# Shaping a minibinder against a Roadblock/LAMTOR2 domain

Our target is a Roadblock/LAMTOR2 domain-containing protein from the bacterial candidate phyla. The site combines hydrophobic side chains from its strands and helices with loops that carry several acidic residues.

Here is the target: MEDIGNILKEIGEKIPGCEFVSLVGKDGLTVLSHTIETRYDTGLVDAEMANIFNACRMAESGIGLKKQVELIWVTGSNFFVLYPIGDDYFLYMVLGVERSNPGLARVELRRASKRIKEFITG

And here is our starting minibinder, 72 residues long: SVEEILEKIFKILNKLEKENEKQGGDERLKYLIPLAKLAIKVYFSAKEDGGSKEELAEIVSNIAKVLKRIAQ

The two are predicted to dock like this:
């Protein structure tokens, strides 16, 4: 059985500027996270990201869009990169705005989300 | 042990999941039971890979939160 903890550690430590990475249920409950360095309460961020995830799902349904494949949210404080995993989970990363690589984060999170989906469905 | 308790909980969750399917199903439980089972799988995967005491405790805390949500 593949270890989700090692997956999160690998991508979090590989990607420049990563503050933490988290696997979360759609209701905001944390499955597992790996923290490099952050000033945030990661449980609080997980819950707020779940609110965003669900708002996107509602908008998709209301507009008639295909389901979200990726969310990139750029703020004055941080980059957020999120990948849905099925209908019920998501994987996301928080990066600093300095000396970070959101492009690499997108590639690695997409790959990791597929690996984690196999674990969940296995 | 923690492992024995989690194994028993996992079996109970399987029974609850089957029961929920037969009754037309509570939509909350259709999501929450698989989430709890996933969190337990994450625990055993981390333990097999030599996870630290702190990492395992965090996972147990996450499991407990899901179980609490199921019980409400």

The binder's helix 2 runs from target D27, across V31, Y89 and F119, to D3, while helix 3 lies against target L29, T30 and L32. Every structure and binding outcome here comes from a prediction model, and none has been measured. We build each variant on the best design so far, the current lead, and compare the two.

## D49N

We begin on helix 2, where binder D49 hydrogen-bonds to target N6 and rests against target D3, another acid. With asparagine here, the variant scores far above the starting design and becomes the current lead.

N49 still touches D3, although the bond to N6 goes. Hydrogen bonds appear from the binder's A46 backbone to target D3, and from binder K41 to the backbone of target F119. Removing the charge repulsion probably lets the helix settle.

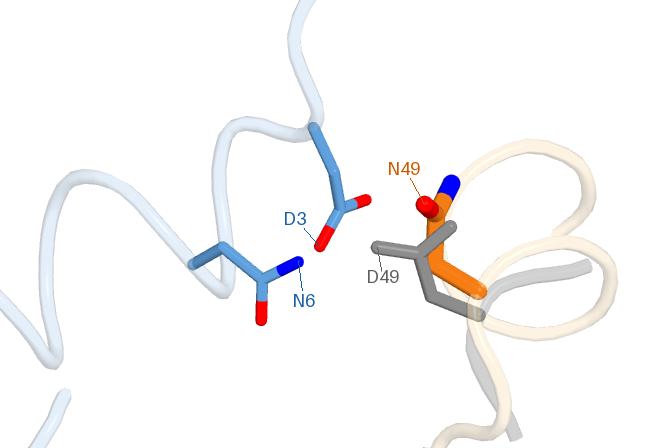
D49N beside target D3 and N6, with the old side chain in gray, the new one in orange and target residues in blue. Throughout, dashed lines are the polar contacts of just the one model drawn; the text follows the consensus of the predictions, so the two can differ.

## A46L

One turn back, binder A46 bonds to target D3 through its backbone. Leucine underperforms in silico, so alanine stays.

L46 reaches target L32, but binder I59 loses that contact, and binder S45 trades its bond to D3 for bonds to the nearby target backbone. The extra bulk seems to displace its neighbors.

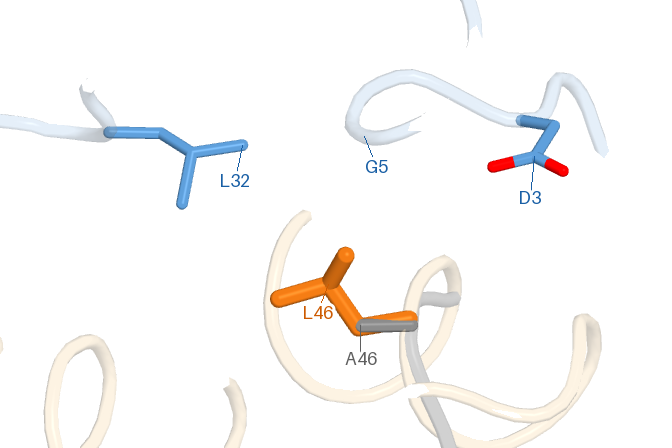
A46L with target D3, G5 and L32.

## I12A/E55L

Now we take a pair. Binder I12, on helix 1, has no lasting target contact, while E55, on helix 3, sits near the like charge of target D3. The variant is superior by the score, and both substitutions carry forward.

L55 meets target L32, binder V42 gains target I4, and binder S45 bonds to the backbone of target E2. A12 stays out of the interface. Exchanging repulsion for hydrophobic contact is a plausible reason, but we cannot separate the two substitutions.

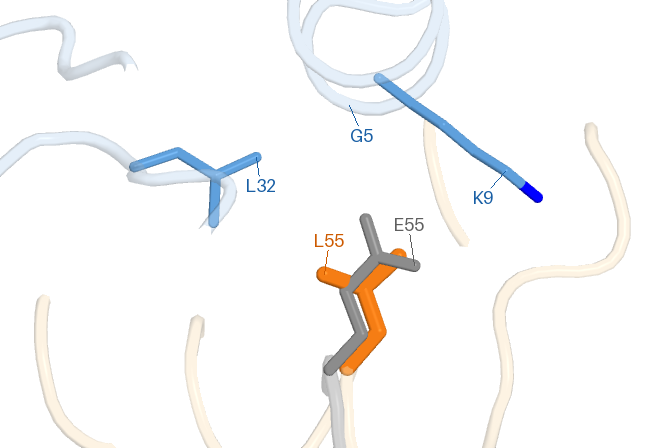
E55L with target G5, K9 and L32.

## K15E

This substitution reverses a charge on helix 1, where binder K15 makes no consistent target contact. The variant scores about level with the current lead, and we keep lysine. E15 does not engage the target either, which likely explains the tie.

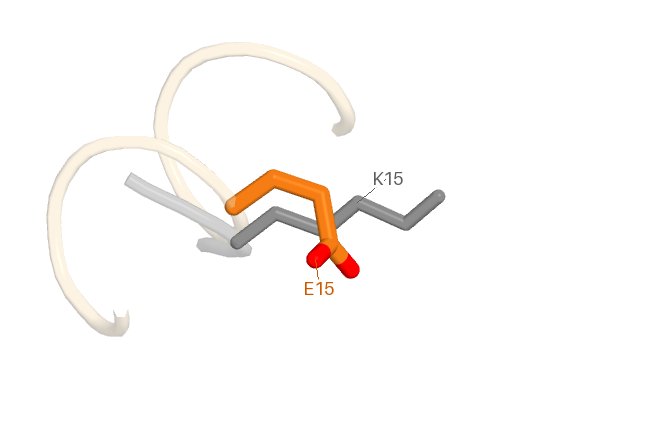
K15E, with no target residue near enough to draw.

## I59D

On helix 3, binder I59 leans against target L32. With aspartate in its place, the design is far inferior by the score.

The prediction cannot place this binder reliably, so we have no new contacts to read. Presumably, burying a charge against leucine is too costly.

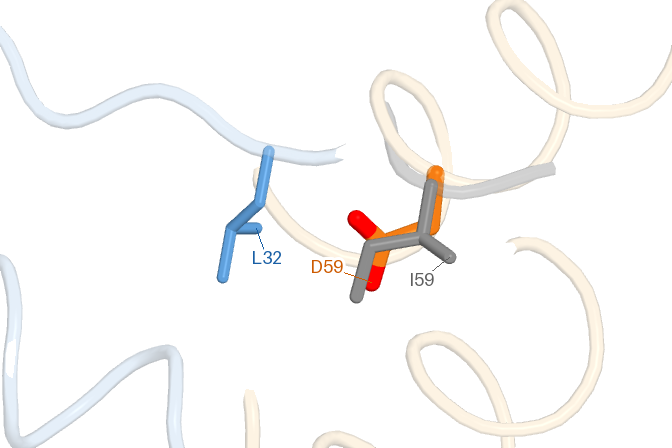
I59D beside target L32.

## R69Y

Further along helix 3, binder R69 forms a salt bridge with target D27 and lies against L29. Tyrosine scores below the current lead.

The ring keeps the L29 contact but cannot supply the bridge, and binder Y31 loses its bonds to the backbone of target K26 and D27. Arginine may help hold this whole loop against the binder.

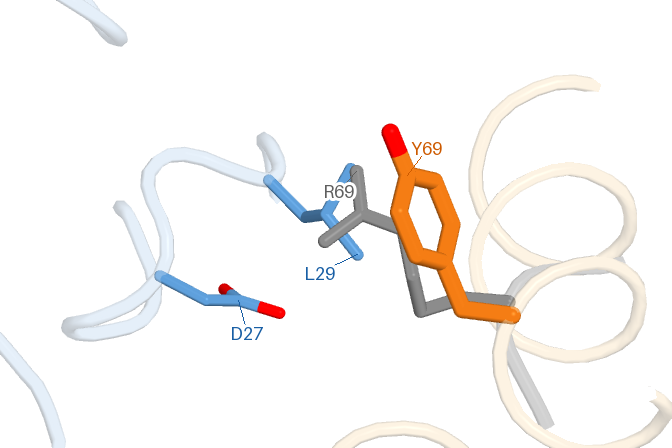
R69Y with target D27 and L29.

## N49L

We return to binder N49, which touches target D3. Leucine underperforms in silico by a wide margin.

L49 still touches D3, but binder S45 and A46 lose their hydrogen bonds to it. So being uncharged is apparently not enough: next to this carboxylate, a polar amide seems to suit better than either an acid or a hydrocarbon.

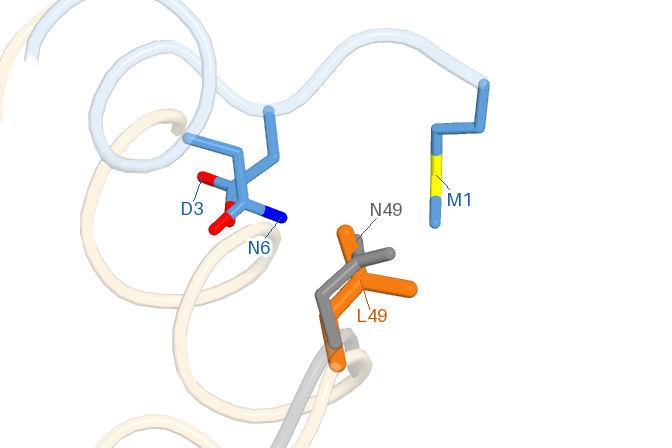
N49L with target M1, D3 and N6.

## Y31R/A46G

Both substitutions fall on helix 2. Binder Y31 nestles among target G25, K26, D27 and D88, hydrogen-bonding to D27 and to the loop backbone, while the A46 backbone bonds to target D3. The pair scores far below the current lead.

R31 forms a salt bridge with D27, but sits near positive K26, and binder R69 loses its own bridge. G46 only grazes D3, and the bond from binder S45 to D3 goes. Losing the ring or loosening the helix with glycine could each be responsible.

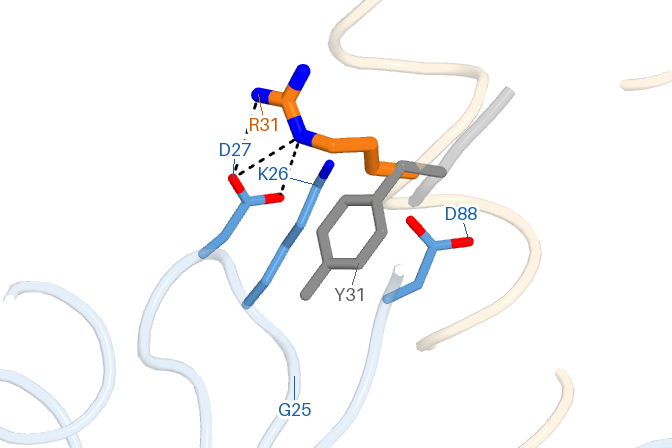
Y31R with target G25, K26, D27 and D88.

## L38Y

In the middle of helix 2, binder L38 sits among target V31, Y89, F119 and I120. By the score, tyrosine is far inferior.

No dependable arrangement of the complex emerges. A rigid ring with a polar tip probably fits this hydrophobic pocket poorly.

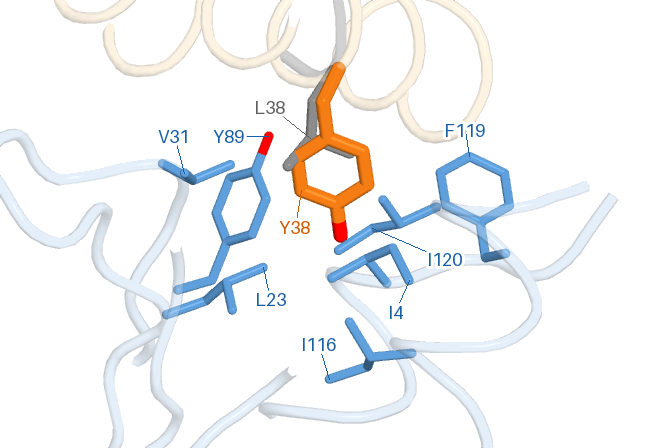
L38Y with target I4, L23, V31, Y89, I116, F119 and I120.

## N62K

From helix 3, binder N62 hydrogen-bonds to the strand backbone at target V31. The lysine variant heavily underperforms in silico.

K62 touches target T30 but lacks that bond. Further away, binder V42 leaves target I4, and binder S45 and A46 lose their bonds to D3. The short amide may set how the whole binder sits.

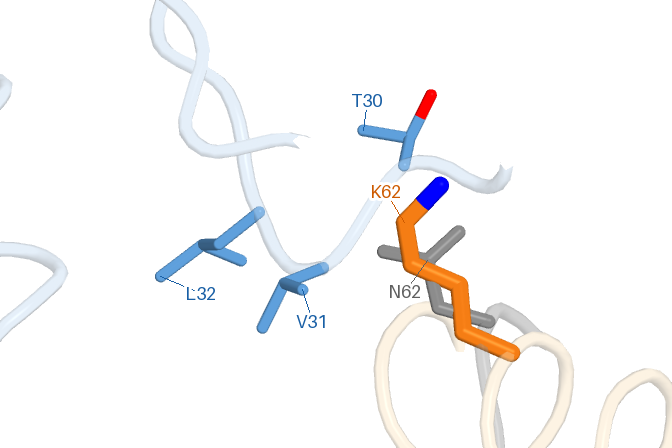
N62K with target T30, V31 and L32.

## K41E/R69K

Binder K41, on helix 2, lies along target F119 and bonds to its backbone, while binder R69 pairs with target D27 and touches L29. Together, these substitutions score far below the current lead.

E41 and K69 keep the nonpolar contacts, but the hydrogen bond and salt bridge disappear, as does the bond from binder A46 to target D3. Those polar losses probably matter, though we cannot apportion the damage.

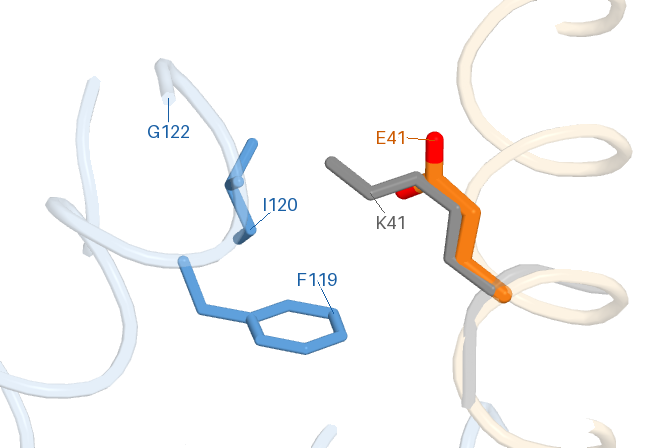
K41E with target F119, I120 and G122.

## A46H

Back at binder A46, with its backbone bond to target D3, we now have histidine. This variant is inferior by the score.

H46 touches D3 and hydrogen-bonds to it, but binder S45 loses its own bond there. As with leucine, a new contact seems to come at a neighbor's expense.

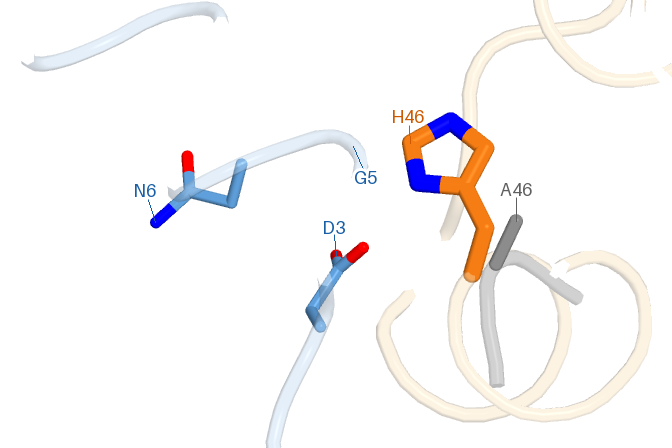
A46H with target D3, G5 and N6.

## L38W

Next, tryptophan replaces binder L38 among target V31, Y89, F119 and I120. It scores far below the current lead.

Again the binder's placement is uncertain. Taken with tyrosine, this suggests that the pocket has no room for a large aromatic.

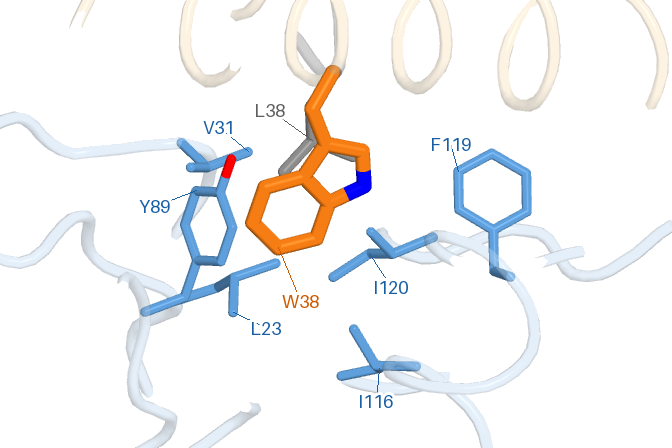
L38W with target L23, V31, Y89, I116, F119 and I120.

## A39I

Next door on helix 2, binder A39 has no persistent target contact. Isoleucine outperforms it in silico and joins the current lead.

I39 reaches target V31. It likely fills spare space beside binder L38, extending the hydrophobic patch without costing other contacts.

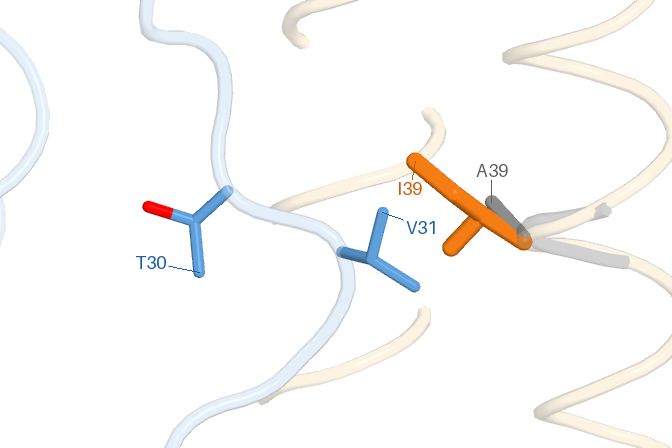
A39I with target T30 and V31.

## A46K

Here lysine replaces binder A46, whose backbone still bonds to target D3. The variant scores below the current lead.

Despite the opposite charges, K46 hardly meets D3, and the bond from binder S45 to D3 is lost. Every variant altering position 46 has lost that bond, which suggests that alanine best preserves the local geometry.

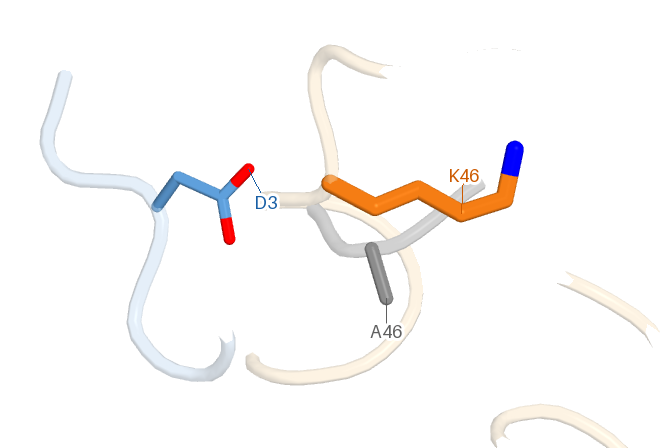
A46K beside target D3.

## L32W

Now consider the binder's own L32, on helix 2, which only brushes target D27 and L29. In silico, tryptophan underperforms.

W32 makes fuller contact with both, but binder L35 loses L29 and binder R69 loses its bridge to D27. The ring appears to crowd a loop that is already well served.

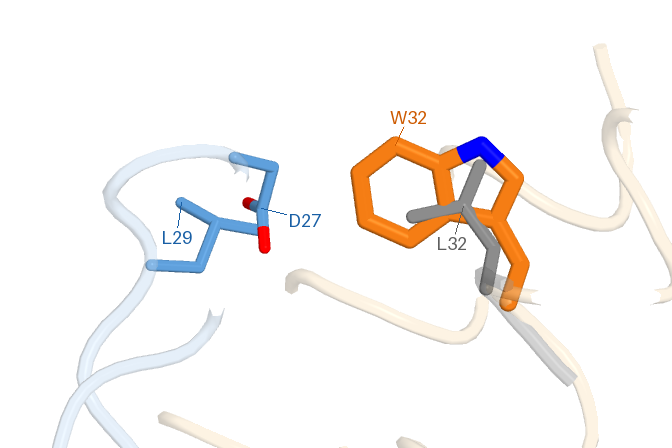
Binder L32W with target D27 and L29.

## S45Y

Binder S45, on helix 2, touches target F119 and hydrogen-bonds to D3 and the E2 backbone. Tyrosine proves inferior by the score.

Y45 contacts target M1 and F119, but the serine's bonds are gone, along with the bond from binder A46 to D3. Binder N49 gains a bond to D3, apparently too little to replace a small hydroxyl held close to the helix.

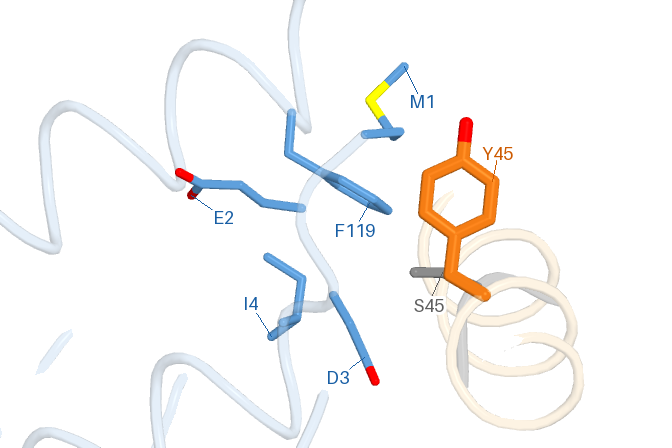
S45Y with target M1, E2, D3, I4 and F119.

## N62F

In the current lead, binder N62 touches target T30 and bonds to the V31 backbone. Phenylalanine scores far below it.

F62 contacts target T30 and L32 but cannot make that bond. Binder L35 also loses target Y89, and binder S45 and A46 lose their bonds to D3. As with lysine, the distant losses suggest that asparagine helps align the interface.

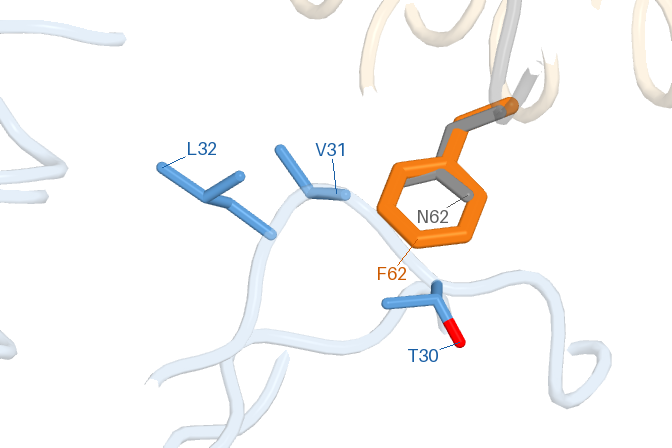
N62F with target T30, V31 and L32.

## I12A/A39I/D49N/E55L

Our best design overall carries these substitutions. It far outperforms the starting design in silico, and its interface is predicted with confidence.

Here is its sequence: SVEEILEKIFKALNKLEKENEKQGGDERLKYLIPLAKLIIKVYFSAKENGGSKELLAEIVSNIAKVLKRIAQ

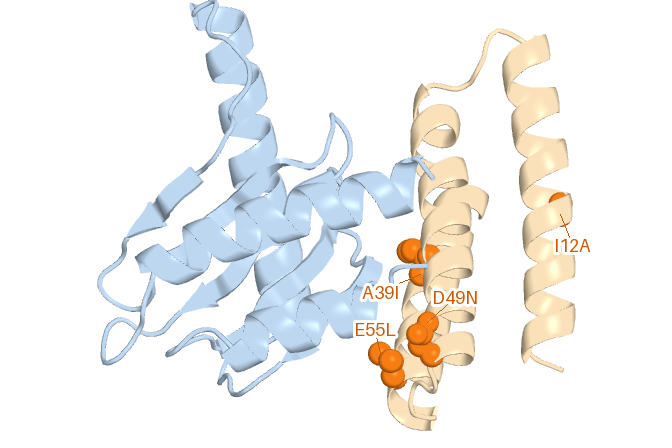
The final complex, with the target in pale blue, the binder in pale orange and the side chains that differ from the start as orange spheres.

So what does this target want? At the center, the predictions favor aliphatic side chains: binder L38 in the pocket of target V31, Y89, F119 and I120, I39 against V31, and L55 and I59 against target L32. Binder L35, V42 and V66 complete that surface, though we have not varied them.

Around it, they favor well-placed polar groups. Binder Y31 and R69 hold the target's D27 loop, while binder N62 and K41 bond to the target backbone at V31 and F119. Near target D3, they favor compact, uncharged binder residues: S45, A46 and a polar N49.

They disfavor acids near target D3 or L32, large aromatics at binder position 38, and added bulk that gains a contact by sacrificing an existing hydrogen bond or salt bridge.